User: The target is S-adenosylmethionine decarboxylase proenzyme from Selenomonadaceae: MDIQSRLLTVDFYNCKAEKCSDEDALRTKVSQALRELDLIPLQIISDVQESGHISLMALLPDGHLALHTHPELRHVSLDIYLCAEDAALDPIAQVMRKALQPEKTKSTHLRRGDFRSPAEIRPKTTTRVAPIRKIKSTGAKVIRILARRNRG

The starting design is a 93-residue minibinder: GRIDYDAAYDRLEREYPESFRAHAELYRRLREAAERARREGLSADELITIFFEIVDRYAIENGYDGQISSEEDANGVFFTVPYPNGAVPFPIV

Structure prediction before any mutation:
Amino acid sequence: MDIQSRLLTVDFYNCKAEKCSDEDALRTKVSQALRELDLIPLQIISDVQESGHISLMALLPDGHLALHTHPELRHVSLDIYLCAEDAALDPIAQVMRKALQPEKTKSTHLRRGDFRSPAEIRPKTTTRVAPIRKIKSTGAKVIRILARRNRG
Amino acid sequence: GRIDYDAAYDRLEREYPESFRAHAELYRRLREAAERARREGLSADELITIFFEIVDRYAIENGYDGQISSEEDANGVFFTVPYPNGAVPFPIV
């Protein structure tokens, strides 16, 4: 089975400024948006910089959501990544759009880990089924030791 | 204010004839979905979701990289699909 995942990136422009600067409200709204796909985050972390910029990350089973606000620009960026073939991520963005009240929204949907396209390189299948399946990361060729690294 | 989908797609066909010839089936599916939405009174959000699904499935069927870009503003919702001969905006709402 090939790894297939989806990434949705969203830019919200000219949001209401007060919607971009309330960390607690954003955490709540993100949780509500994730419920559209029956997703319960494993952890949500966020921080408010002195500038008023808010950064938020939600760790999901096989994915993540990232949100960054720039209240002085009335802009919010939102990224949603899931390792799920059939995930329609748009409902999450729709909840956030209604919460942020932007004048313009721009989004991009991407598929990743798709080995069925002619442009993708499928790895050789010399891997056995048993526990030997190792080693497999992007750009990393140096340190592949049996000492398992964190995943993620 | 909803977009007159027939007029909008006819205009796009005049402006991008090569794309419409190359992707005739995609445009047929989008027009059918727009007509259904008008008949059934679907919301803009529902129609946007349907269009995403149509474009995504079309990209998979044809081996494209699956990138779909969209913009929404006061003038409506537009999609851009990256296929071999370039991207063409699609009016949705």

How does it sit?

Reply: All structures and outcomes here are computed predictions, untested by experiment. Binder residues 67 to 73 form a strand that pairs with the target's backbone at Thr105, Ser107 and His109. Alongside it, the binder's fourth helix meets target Arg6, Asp90, Gln94 and Arg111.

User: What does Gln67→Leu/Ile68→Leu do?

Reply: It ranks worse than the start. Binder Gln67 rests against target Leu110, and Ile68 pairs with target His109. The variant cannot be placed reliably, so its contacts offer no explanation.

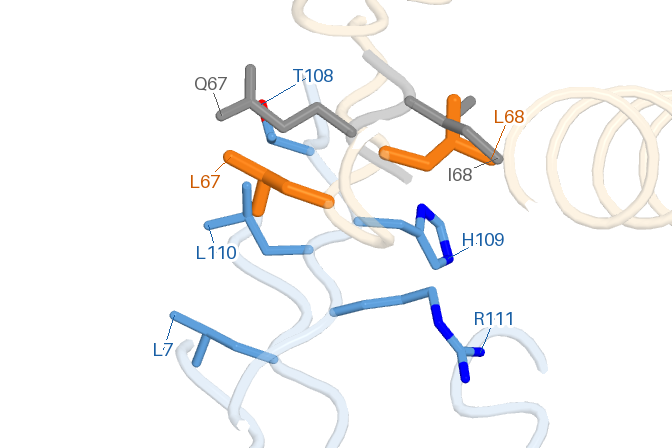
Gln67→Leu/Ile68→Leu overlaid on the earlier pose near target His109 and Leu110, with old side chains gray, new ones orange and target residues blue. Throughout, dashed lines are the polar contacts of just the one model drawn; the text counts only contacts that most of the models share.

User: And Ile60→Leu/Asp73→Ala?

Reply: This scores below the start. The original residues lie against target Arg111 and Lys104, respectively. The new pose is uncertain, and neither swap can be singled out.

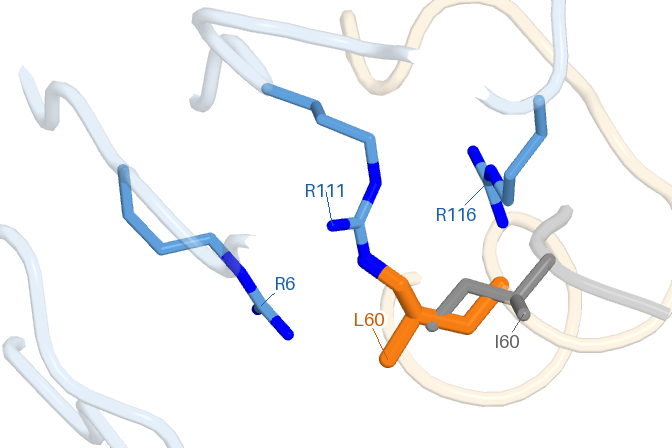
Ile60→Leu near target Arg6, Arg111 and Arg116.

User: What about Ile60→Glu/Asp73→Lys?

Reply: It also ranks worse, without a dependable pose. Glutamate could complement target Arg111, but lysine may repel target Lys104.

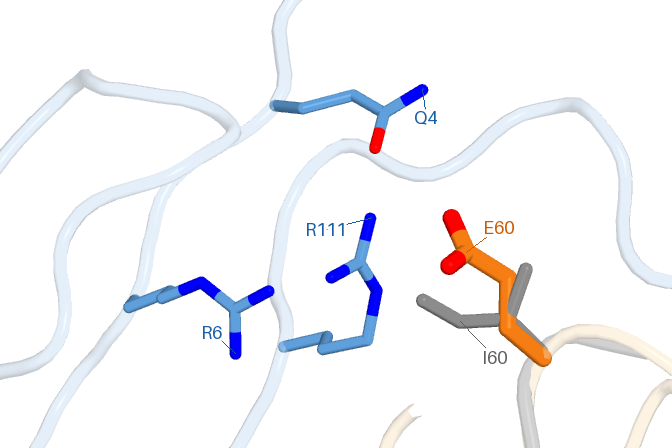
Ile60→Glu overlaid on the earlier pose near target Arg6 and Arg111.

User: How does Phe52→Ile fare?

Reply: It ranks better and becomes the incumbent. In the fourth helix, phenylalanine contacts target Asp90 and His109, while isoleucine keeps only Asp90. The smaller side chain may let the helix settle differently: the binder shifts, bringing its Ile48 against target Ala147 and Arg149 and its Glu53 against target Ala88, though Ser69 loses its hydrogen bond to target Thr108.

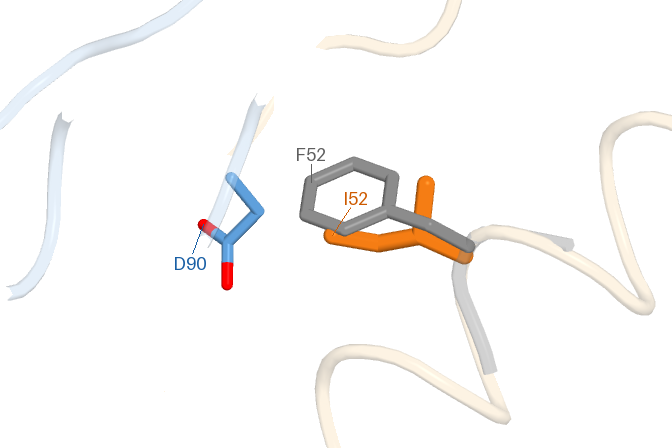
Phe52→Ile beside target Asp90, with the old binder overlaid on the new pose.

User: What comes of Ile3→Leu/Asp65→Ala/Val77→Thr?

Reply: The step scores below the incumbent. Binder Ile3 and Asp65 only graze the target, whereas Val77, in the second strand, pairs with target Ala147 and leans on Arg149. Polar threonine may suit that spot less, but the new pose is unreliable.

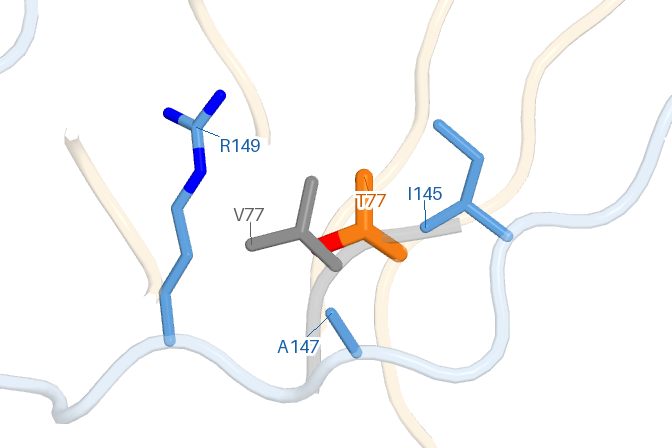
Val77→Thr near target Ile145, Ala147 and Arg149.

User: And Ile48→Lys/Val88→Thr?

Reply: It ranks about level, so the incumbent stays. Binder position 48 trades packing against target Ala147 and Arg149 for a salt bridge to Asp90, while Thr49 loses its hydrogen bond to that aspartate, perhaps cancelling the gain. Binder position 88 loses a faint contact with target Arg144.

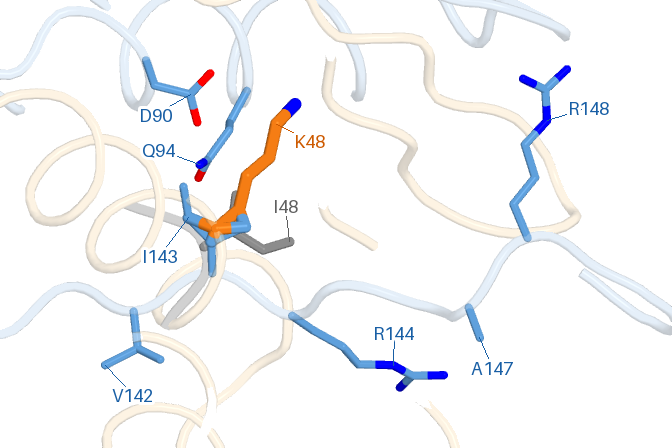
Ile48→Lys near target Asp90, Gln94 and Ala147.

User: What about Ile3→Leu/Ile60→Arg/Glu72→Gln?

Reply: That ranks worse. Binder Arg60 still meets target Arg111 but puts positive charge beside it and Arg6. Binder Gln72 keeps the backbone pairing with target Thr105 but loses glutamate's salt bridges to Arg97 and Arg149. Either change could hurt, while Leu3 makes no lasting contact.

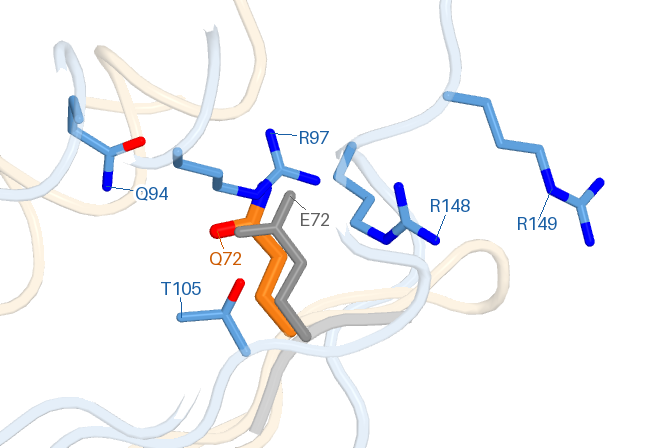
Glu72→Gln near target Arg97, Thr105 and Arg149.

User: How about Tyr5→Leu/Phe90→Arg/Ile92→Tyr?

Reply: It scores far below the incumbent. Of these binder residues, only Ile92 even brushes the target, at Leu146, and the variant has no trustworthy placement. Contacts do not explain the drop; the binder's own fold may suffer.

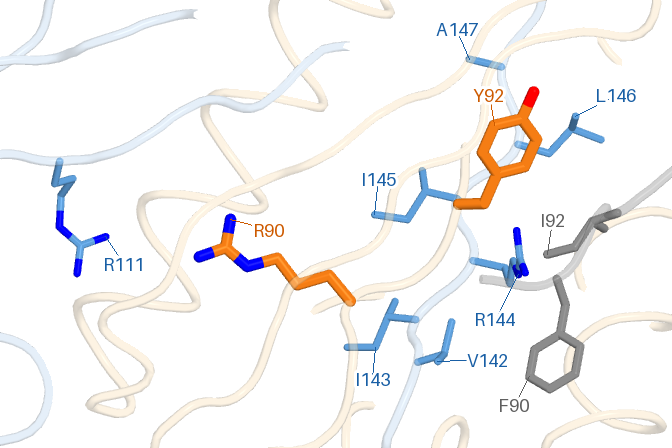
Ile92→Tyr/Phe90→Arg overlaid on the earlier pose, with target Arg111 and Val142 through Ala147.

User: And Glu71→Tyr/Phe78→Tyr?

Reply: This pair ranks far worse. Binder Glu71 forms a salt bridge with target Lys104, and Phe78 lies against target Leu146. Removing the charge is a plausible cause, but the swaps come together and the new pose is uncertain.

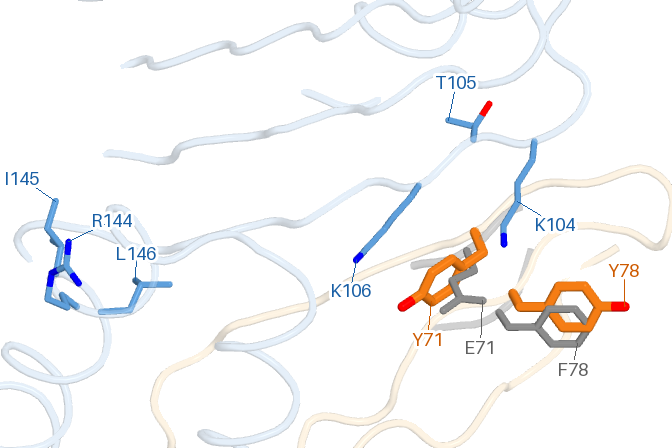
Glu71→Tyr/Phe78→Tyr near target Lys104, Lys106 and Leu146.

User: What does Leu42→Lys/Glu53→Ile do?

Reply: It scores above the incumbent, and both swaps carry forward. Binder position 42 has no stable target contact either way. Position 53 keeps its contact with target Ala88, whose methyl group may prefer isoleucine to a charged neighbor. The pose also shifts, so the cause is unsettled.

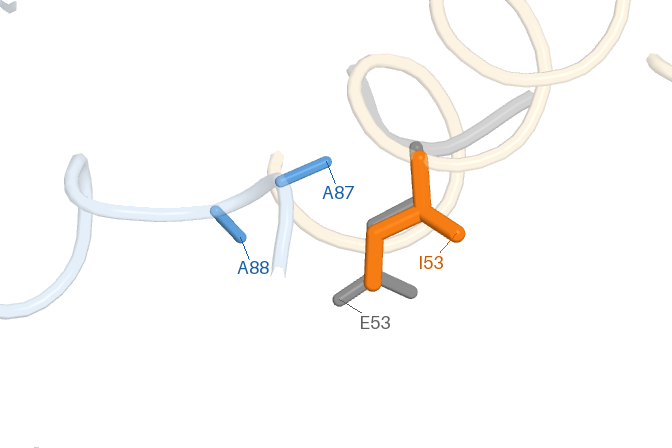
Glu53→Ile beside target Ala87 and Ala88.

User: What happens with Gly66→Val/Tyr83→Trp?

Reply: The step ranks better and gives a new incumbent. Where glycine only skims the target, Val66 nestles against target Arg111 and bonds to its backbone, plausibly extending the strand pairing. Binder Trp83 lightly reaches target Ala140 and Lys141, which tyrosine does not. As the pose shifts, binder Asp56 and Ser69 gain hydrogen bonds to target His109 and Thr108.

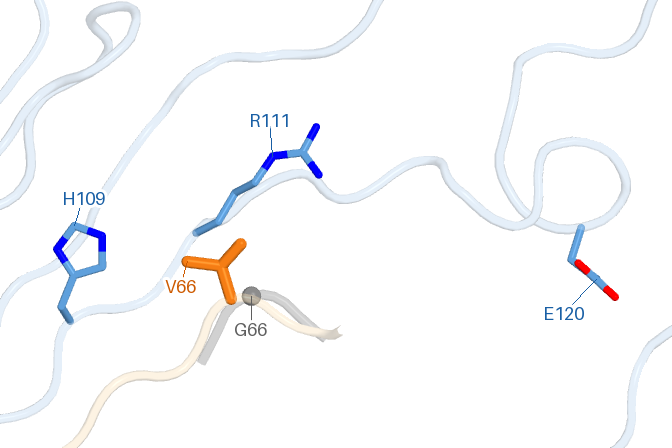
Gly66→Val near target His109, Arg111 and Glu120.

User: And Gly1→His?

Reply: The ranking is essentially unchanged, so glycine stays. Neither residue holds a contact with the target, although the pose moves.

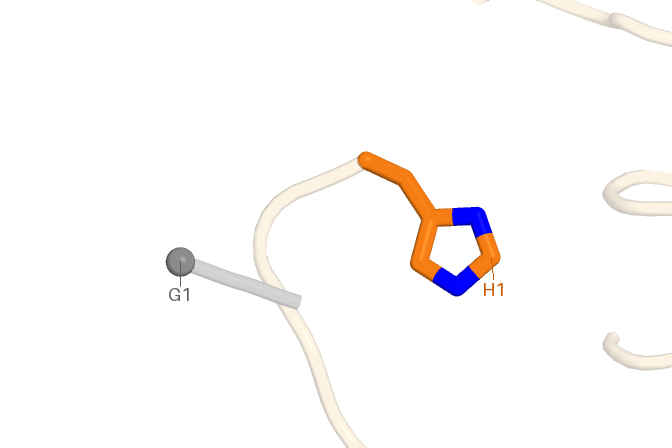
Gly1→His, with the old binder overlaid on the new pose and no target residue close enough to draw.

User: What about Ile92→Phe?

Reply: It scores about even and is not kept. This binder loop position exchanges packing against target Ala147 for glancing contact with Ile143 and Leu146, so the ring seems to add little.

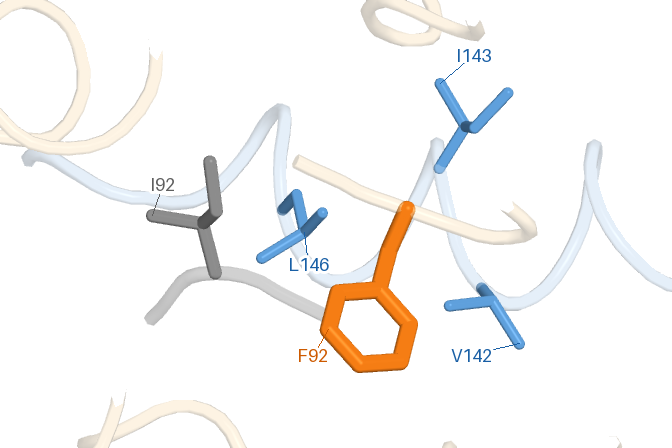
Ile92→Phe near target Ile143 and Leu146, with the old binder overlaid on the new pose.

User: How does Gln67→Ala/Ile68→Ser do?

Reply: It ranks far worse. Binder Ser68 keeps the backbone bond to target His109 but loses isoleucine's packing there, and Ala67 scarcely reaches target Leu110. Binder Asp56 and Ser70 also lose hydrogen bonds to target His109 and Ser107. The strand pairing appears to need support from larger side chains.

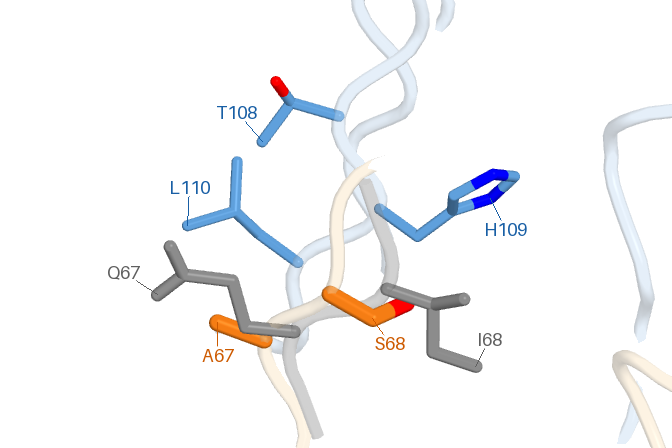
Gln67→Ala/Ile68→Ser beside target Thr108, His109 and Leu110.

User: And Ala44→Val/Glu71→Met/Trp83→Phe?

Reply: This scores far below the incumbent. Binder Met71 still lies along target Lys104 and Lys106 but cannot form the salt bridge. Val44 loses alanine's contact with target Arg149, and Phe83 has no steady partner. Charge at binder position 71 again looks useful, though no step isolates it.

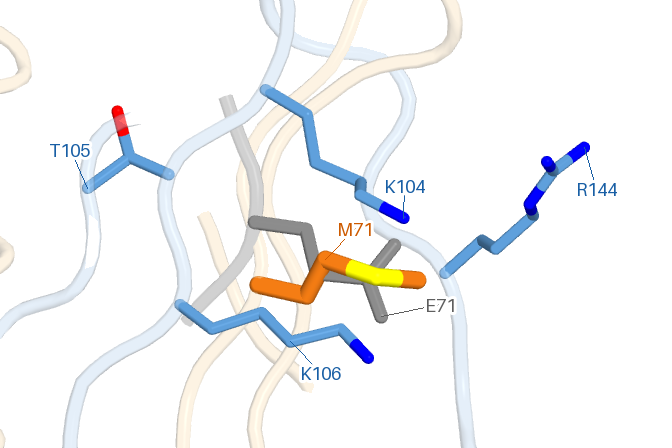
Glu71→Met near target Lys104 and Lys106.

User: What comes of Asp45→Asn/Glu72→Gln/Phe78→Gln?

Reply: It ranks better, and all three swaps are kept. Binder Asn45 gives up salt bridges to target Lys98 and Arg149 and rests against Gln94. Binder Gln72 loses its bridges to target Arg97 and Arg149 but hydrogen-bonds to Gln94, still pairing with Thr105. Binder Gln78 releases target Arg144 through Leu146. Neutral amides may suit target Gln94, and the target's tail seems dispensable. Since Glu72→Gln also appears in a losing step, it cannot take the credit alone.

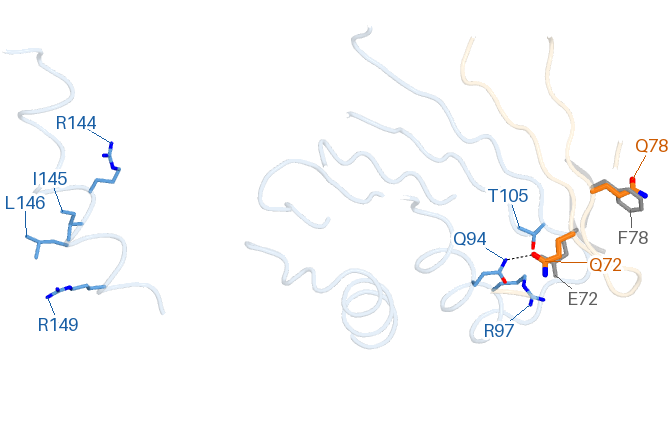
Glu72→Gln/Phe78→Gln with target Gln94, Arg97, Thr105 and Leu146.

User: Which design is best overall?

Reply: This incumbent, which ranks far better than the start and has a confidently predicted interface: GRIDYDAAYDRLEREYPESFRAHAELYRRLREAAERARREGKSANELITIFIIIVDRYAIENGYDVQISSEQDANGVQFTVPWPNGAVPFPIV

It carries Leu42→Lys/Asp45→Asn/Phe52→Ile/Glu53→Ile/Gly66→Val/Glu72→Gln/Phe78→Gln/Tyr83→Trp.

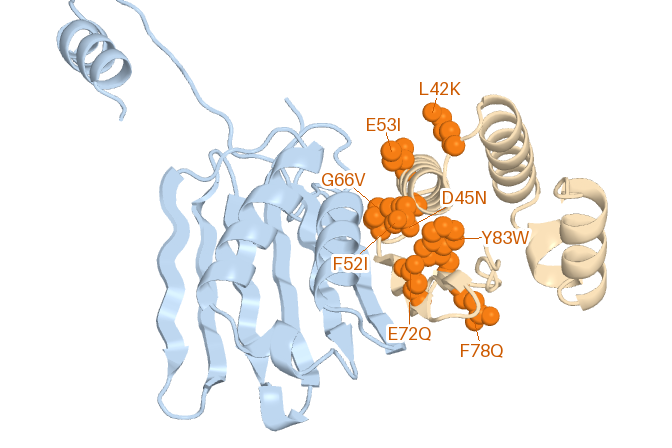
The final complex, with the target pale blue, the binder pale orange and side chains that differ from the start as orange spheres.

User: What does this target want from a binder?

Reply: The predictions favor backbone pairing from binder positions 66, 68, 70 and 72 to target Arg111, His109, Ser107 and Thr105. Binder Val66, Gln67 and Ile68 supply packing, and Glu71 offers an acid to target Lys104.

On the binder's helix, they favor isoleucine over phenylalanine at 52, the only gain traced to a single swap. The best design also has nonpolar side chains at 53 and 60, Thr49 bonding to target Asp90, and Asp56 and Arg57 opposite target Arg6 and Asp86. Amides at binder 45 and 72 face target Gln94.

With less certainty, since those swaps come in groups, the predictions argue against shrinking binder 67 and 68 or making both leucine, removing the acid at 71, placing positive charge at 60, or replacing large nonpolar residues that may support the binder's fold.